# Mutating a minibinder against a VOC domain-containing protein

A tryptophan, with its broad indole ring, sits on a strand of the target, a VOC domain-containing protein. That strand and an alanine-rich helix belong to the site explored here with a 93-residue helical minibinder.

Target sequence: MTSELEHGNLTVTDPDATAAWLTQVFEWQVRWSGPALGGGYTVHVGNGSDYLALYRPAEPLRSGNDSYTQLGGLNHIGIRVDDLDATEARVRTAGFAPHSHADYEPGKRFYFHDADGVEFEVVAYDD

Starting binder: SKEKELEEIKEILKEALEELRKEKGDEISANELYVAAFNKGAKEGIPIPFFSLLREVFDRMEKELGDPFKPFSIEKLKEAAERAIDEAIKEAQ

Computed backbone of the complex, before any changes:
């Protein structure tokens, strides 16, 4: 293997708050936290070799855009889990609302938005 | 209560410091302690407010110690954490 998706970087209002629910929902760990270039703050959270870089710039944040109609927009982050129902329960405990449940290859899934409007797709493979 | 949650943070930090001393030796950074404490609380299933208070404690420590990546002795970090927690408890009363 010569390449893998190693991380995604996204702007959030509070990297620590986002990392907290990610660790609780997906059983991930914070890998690193610290200053970002230009005076912002970042937290890296994941489970293994890949991770999300959660970034809060020093500058004021702007309101979110409709990513689905914007060039370069990020529509959702897909996360594969072993137990869809257990993960869904943890998503509800974190205060988010699962929706758009579906069952199509490679498996069952649902979606939710976090407090910043970041959309996640949670999928369990049919194996 | 906030005071009870801050006492819980105090215990988590003590455990994280002991583990880091074994793993990394007698000098670590405040950021290394933060990451260890964060992950320890997450593994223990502690409610989300813990993480906000943990950040608050470390913001207070940063005001005292400066650069969160600079290594300090375990003893100095422990003392700074205790002062930060005591300060936060006072302000919550």

All structures and binding effects below are computed, not measured. Each round mutates the template, the best binder so far. The first template is the starting binder, which has no reliably modelled position on the target.

## Round 1: G41D/I46N

Problem: What happens when binder Gly41 in helix 2 and Ile46 in the following loop turn polar?

Solution: Predicted binding is essentially unchanged. The binder still finds no settled position, and neither mutation is kept.

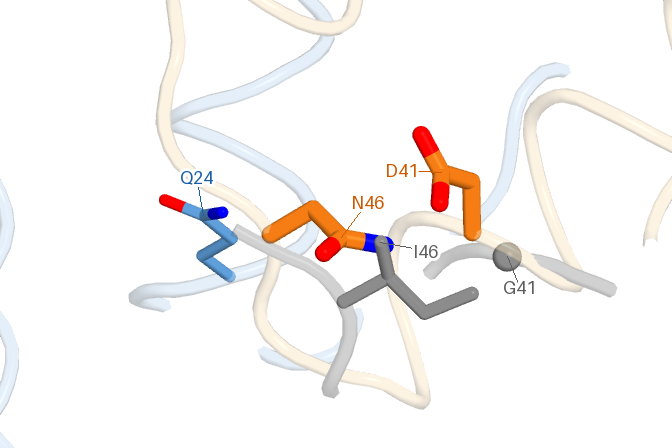
G41D/I46N near target Gln24, with old side chains gray, new ones orange and target residues blue. Here and below, any dashes link polar atoms that lie close in one sampled model; the description keeps to bonds found in a majority of the models.

## Round 2: V35I/N39Q

Problem: Does adding a carbon to both Val35 and Asn39 in binder helix 2 help?

Solution: The pair comes out behind in the prediction. With neither design reliably placed, contacts cannot say why.

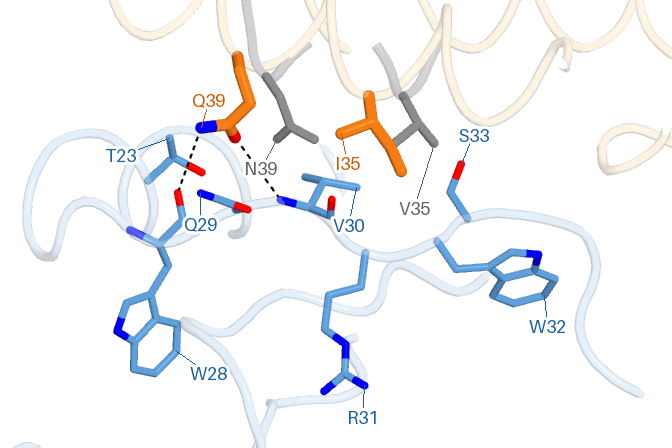
V35I/N39Q beside target Gln29, Val30, Arg31 and Trp32.

## Round 3: F38Y/G41H

Problem: How does binder helix 2 take a hydroxyl on Phe38 and an imidazole at Gly41?

Solution: This is a poorer predicted binder. Its placement remains uncertain, leaving the loss unexplained.

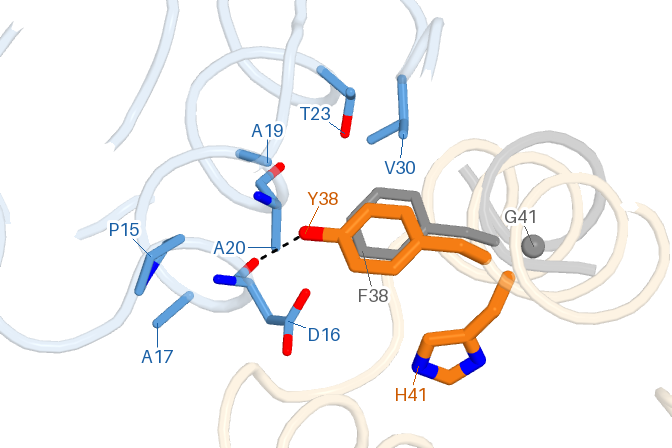
F38Y/G41H near target Asp16, Ala19, Ala20 and Val30.

## Round 4: E8R/I46W

Problem: What follows from reversing the charge at binder Glu8 in helix 1 and putting tryptophan at loop position 46?

Solution: The variant comes out ahead in the prediction and becomes the template. A credible complex appears, with binder Trp46 making a backbone hydrogen bond to target Gln24 and Arg8 making no lasting contact. The ring may steady the loop, but neither mutation is tested alone.

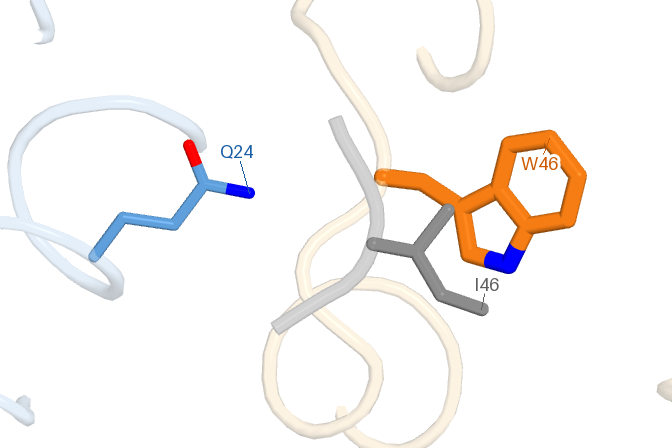
I46W next to target Gln24.

## Round 5: V35I/A42R

Problem: Can binder helix 2 carry larger residues at Val35 and Ala42?

Solution: The pair is predicted to destabilize the complex severely, and the defined binding mode disappears. Binder Val35 rests against target Val30 and Trp32, while Ala42 grazes target Thr23 and Gln24. Either spot may lack room.

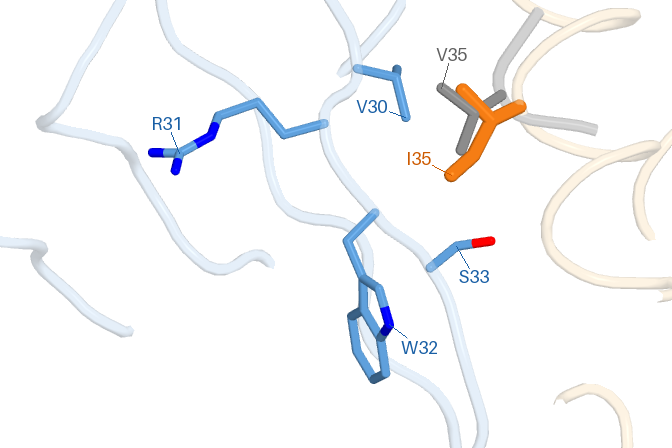
V35I against target Val30, Arg31, Trp32 and Ser33.

## Round 6: A42R/R55F/P68W

Problem: What if A42R accompanies aromatic rings at binder Arg55 in helix 3 and Pro68 in a loop?

Solution: The trio is predicted to be very harmful, leaving no dependable placement. Binder Arg55 lies against target Tyr41, forms a salt bridge with target Asp16 and hydrogen-bonds to target Ser33. Phenylalanine can make neither polar link, a plausible cost. Binder Pro68, which leans on target Pro35, also goes.

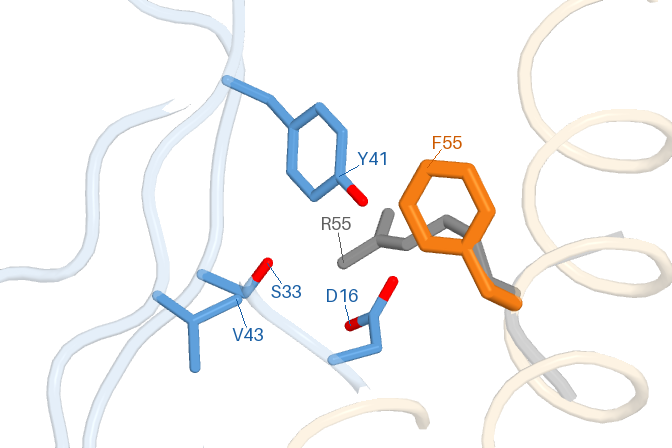
R55F, laid onto the earlier design's pose, among target Asp16, Ser33 and Tyr41.

## Round 7: S52D/P68G

Problem: How do an acid at binder Ser52 in helix 3 and a glycine at Pro68 fare?

Solution: They are predicted to be harmless, without gain, so the template stays. Position 52 loses a light touch on target Asp14, and position 68 leaves target Pro35. Some packing elsewhere goes too, perhaps offset by new hydrogen bonds from binder Asn31 to target Ser33 and from the binder Ala42 backbone to target Gln24.

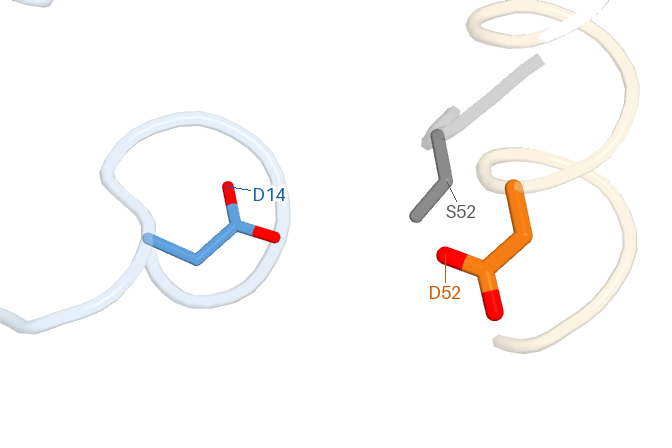
S52D near target Asp14.

## Round 8: N31H/F38L/I48M

Problem: What comes of exchanging binder Asn31 and Phe38 in helix 2, along with Ile48 in helix 3?

Solution: The result is a far poorer predicted binder that cannot be placed reliably. Binder Phe38 covers target Asp16, Ala19, Ala20 and Val30, and Ile48 meets target Ala17, Ala20 and Trp21. Small alanines leave a surface that leucine and flexible methionine may fill less well. The bond from binder Asn31 to the target Ser33 backbone is also at stake.

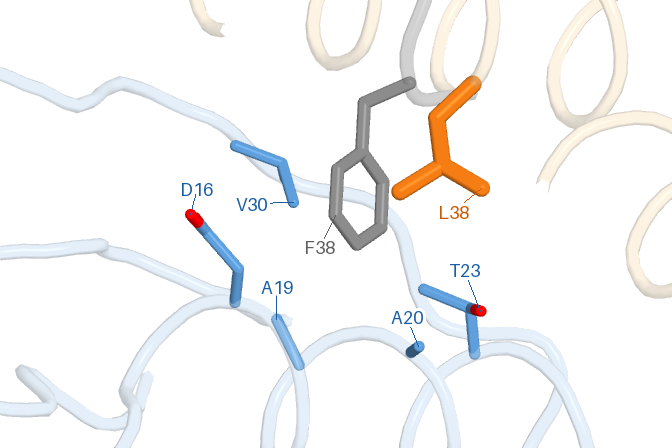
F38L facing target Asp16, Ala19, Ala20 and Val30.

## Round 9: A16V/E32D

Problem: Does it matter if binder Ala16 in helix 1 grows and Glu32 in helix 2 shortens?

Solution: The pair is predicted to be helpful and enters the template. Neither position holds a contact with the target before or after, so any explanation is probably indirect.

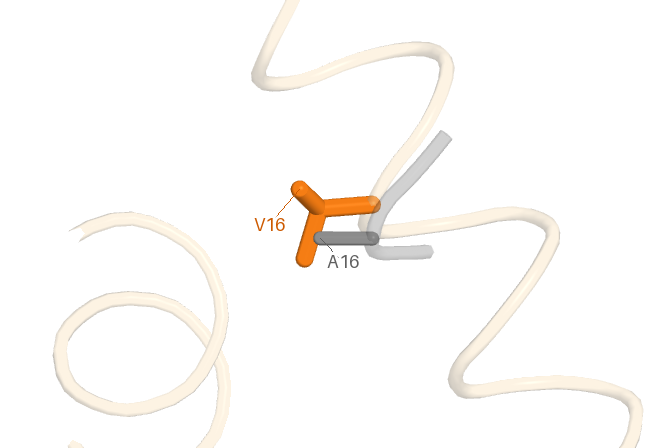
A16V, with no target residue close enough to draw.

## Round 10: N31D/F69R

Problem: What do an acid at binder position 31 and an arginine at loop residue Phe69 bring?

Solution: This variant comes out behind in the prediction. Binder Phe69 lies on target Trp32 and Gly34, whereas arginine loses touch, suggesting that a ring suits this spot. Binder Asp31 only brushes target Ser33 and Gly34, without asparagine's hydrogen bond. Binder Arg55 gains a bond to target Tyr41, but other helix 3 contacts lapse.

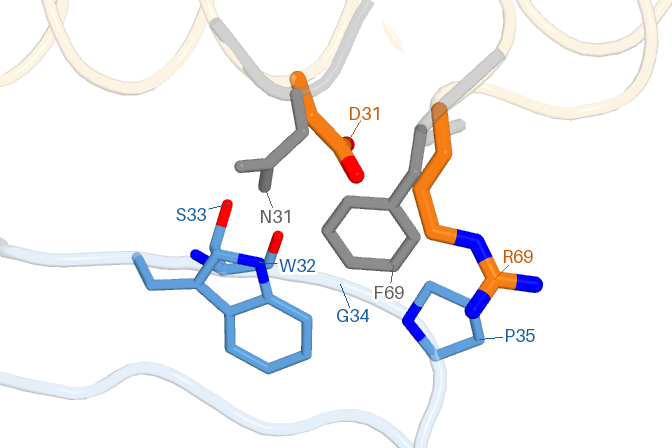
N31D/F69R along target Trp32, Ser33, Gly34 and Pro35.

## Round 11: N31D/Y34F/F69H

Problem: How does N31D fare with histidine at binder position 69 and the hydroxyl removed from Tyr34 in helix 2?

Solution: The trio is predicted to stabilize the complex greatly and becomes the template. Binder His69 keeps a ring against target Trp32 and adds hydrogen bonds to it and to the target Ser33 backbone. Binder Asp31 now bonds to that serine's backbone and side chain. Binder Phe34 still rests on the serine, though tyrosine's bond to target Asp16 goes, as does binder Phe51's contact there.

The richer polar network is a likely source of the gain. Since Asp31 behaves differently in round 10, its value seems to depend on its neighbors.

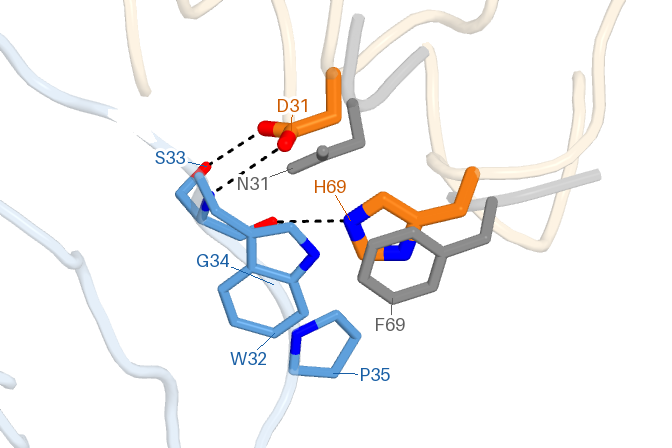
N31D/F69H along target Trp32, Ser33, Gly34 and Pro35.

## Round 12: D31E/R55I

Problem: What if binder Asp31 lengthens while Arg55 becomes isoleucine?

Solution: The design falls far behind in the prediction and loses its defined placement. Both original residues hydrogen-bond to target Ser33. Glutamate may overreach, and isoleucine cannot pair with target Asp16.

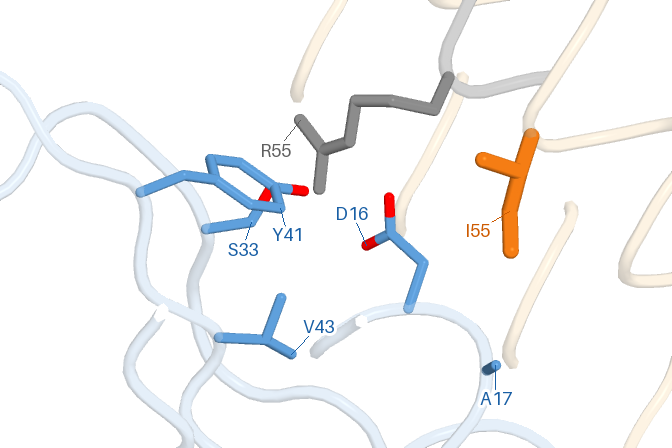
R55I near target Asp16, Ser33 and Tyr41.

## Round 13: D31E/A42L

Problem: How does D31E do with Arg55 retained and leucine at binder Ala42?

Solution: It is a much poorer predicted binder, with no trustworthy position. Glutamate could disturb the bonds to target Ser33, or leucine could crowd target Thr23 and Gln24. The two effects cannot be separated.

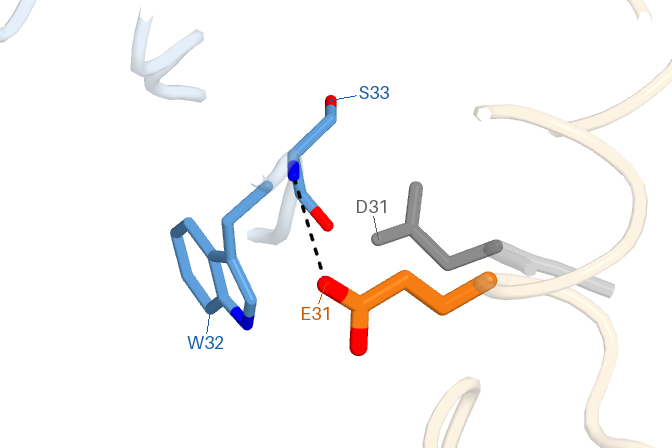
D31E beside target Trp32 and Ser33.

## Round 14: G45A/P68A

Problem: What do alanines do at binder loop residues Gly45 and Pro68?

Solution: They are predicted to be harmful. Position 45 skims target Gln24 either way, while position 68 lets go of target Pro35. Round 7 tolerates losing that contact, so the cost may lie in the loop shape that glycine allows at 45.

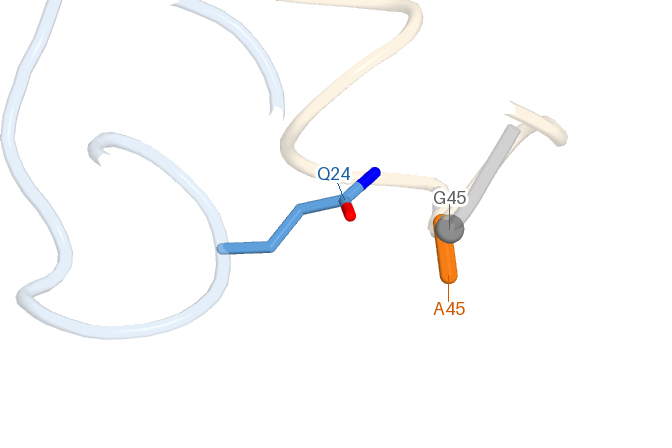
G45A next to target Gln24.

## Round 15: F38V/S52E

Problem: What follows when binder Phe38 shrinks to valine and Ser52 becomes glutamate?

Solution: The prediction puts this pair far behind, without a clear binding mode. Valine probably cannot span the patch from target Asp16 to Val30 as the ring does. Glutamate also brings negative charge near target Asp14, although aspartate there is tolerated in round 7.

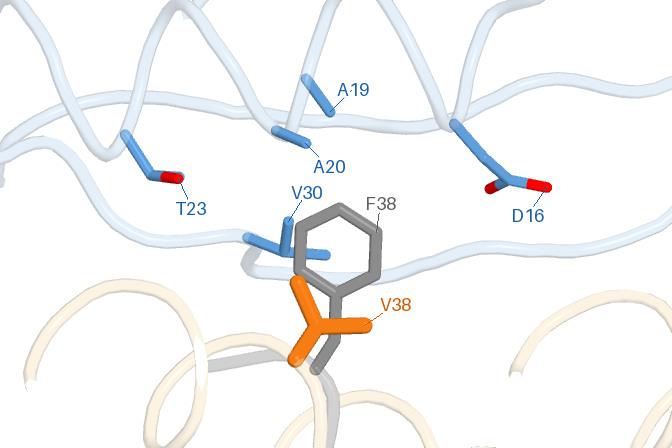
F38V facing target Asp16, Ala19, Ala20 and Val30.

## Round 16: A42Y/R55I

Problem: Can the binder accept tyrosine at Ala42 together with R55I?

Solution: The mutations are predicted to destabilize the complex greatly, and its geometry becomes uncertain. The salt bridge to target Asp16 is removed, and a bulky ring arrives by target Thr23 and Gln24. Every enlargement of binder Ala42 so far fares badly, but always alongside another suspect.

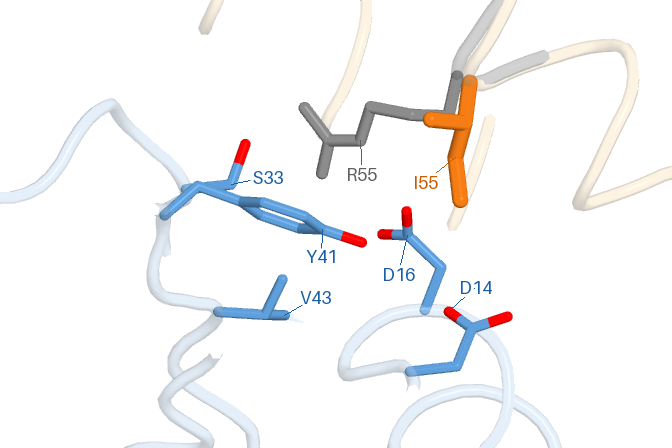
R55I, laid onto the earlier design's pose, near target Asp16, Ser33 and Tyr41.

## Round 17: I48V/R55K

Problem: How do conservative swaps at Ile48 and Arg55 in binder helix 3 fare?

Solution: They give a poorer predicted binder. Binder Val48 reaches target Ala17 but no longer Ala20. Lys55 stays against target Asp16 and Tyr41, yet lacks the salt bridge and the bond to target Ser33. Positive charge alone seems no substitute for arginine's forked guanidinium group.

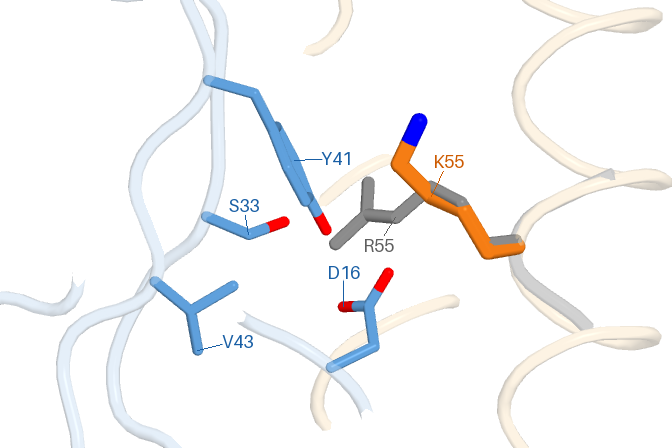
R55K among target Asp16, Ser33 and Tyr41.

## Round 18: F38I/P68M

Problem: What happens with aliphatic chains at binder Phe38 and Pro68?

Solution: The pair comes out behind in the prediction. Binder Ile38 keeps target Asp16 and Val30 but misses Ala19 and Ala20, and Met68 leaves target Pro35. Binder Ala42 picks up target Ala20, while Trp46, Ile48 and Arg55 lose contacts, suggesting that the interface shifts without the ring.

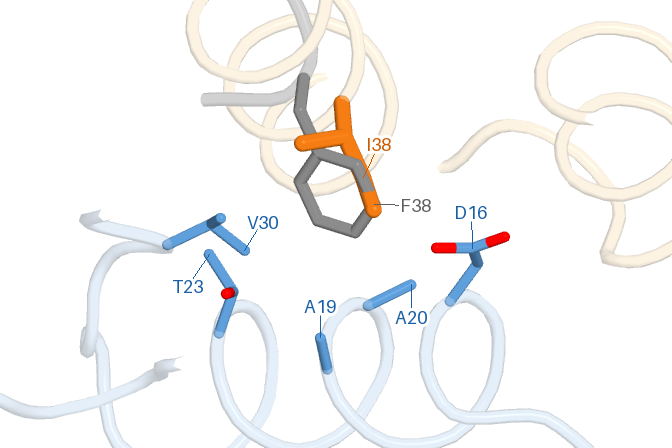
F38I facing target Asp16, Ala19, Ala20 and Val30.

## Round 19: E62K/H69E

Problem: What results from lysine at binder Glu62 in helix 3 and glutamate at His69?

Solution: The combination is predicted to be very harmful. Position 62 loses only a faint touch on target Pro35, but Glu69 loses histidine's whole hold on target Trp32 and Ser33. Binder Asp31 also releases that serine, perhaps because the two acids repel.

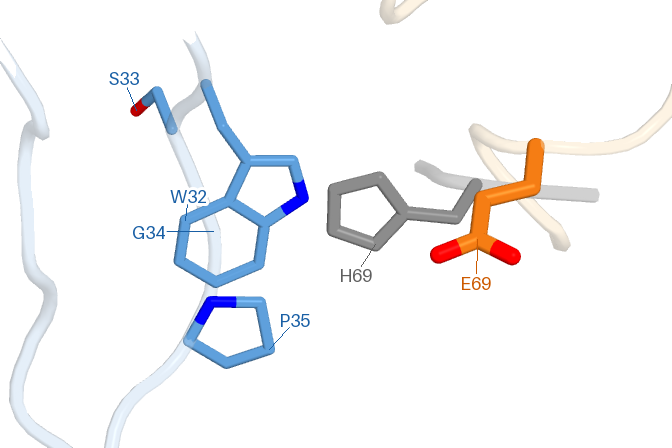
H69E beside target Trp32, Ser33, Gly34 and Pro35.

## What this target wants from a binder

The best design is the round 11 template, carrying E8R/A16V/N31D/E32D/Y34F/I46W/F69H. It is a far better predicted binder than the start, with a confidently modelled interface.

Final binder: SKEKELERIKEILKEVLEELRKEKGDEISADDLFVAAFNKGAKEGWPIPFFSLLREVFDRMEKELGDPHKPFSIEKLKEAAERAIDEAIKEAQ

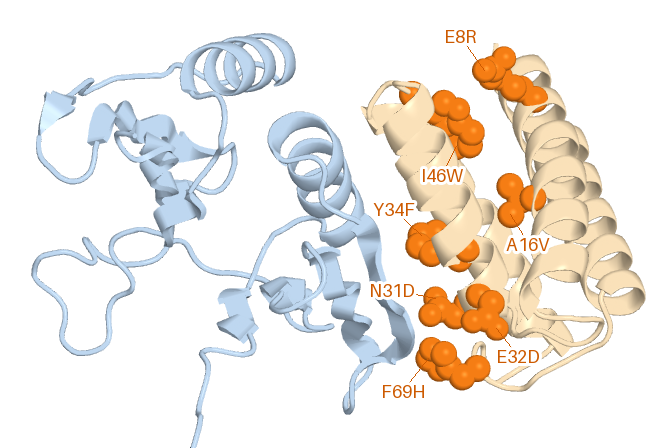
The final complex, with the target pale blue, the binder pale orange and side chains that differ from the start as orange spheres.

Around target Trp32 and Ser33, the predictions favor precisely placed polar groups: a short acid at binder position 31 together with histidine's hydrogen-bonding ring at 69, and Phe34 alongside. Arginine is preferred at binder position 55, where it links target Asp16 and Ser33.

Over the target's helix alanines, they favor hydrophobic cover from binder Phe38, Ile48 and Phe51. Binder Val35 and Asn39 follow the target strand, the asparagine bonding to the backbone of target Val30, and binder Trp46 makes its backbone bond to target Gln24. Binder Pro68 touches target Pro35 but appears less essential.

The predictions argue against enlarging binder positions 31, 35 or 42, and against replacing Phe38, Arg55 or His69 with the alternatives tried. Since every round changes several residues, each preference is an inference from combinations.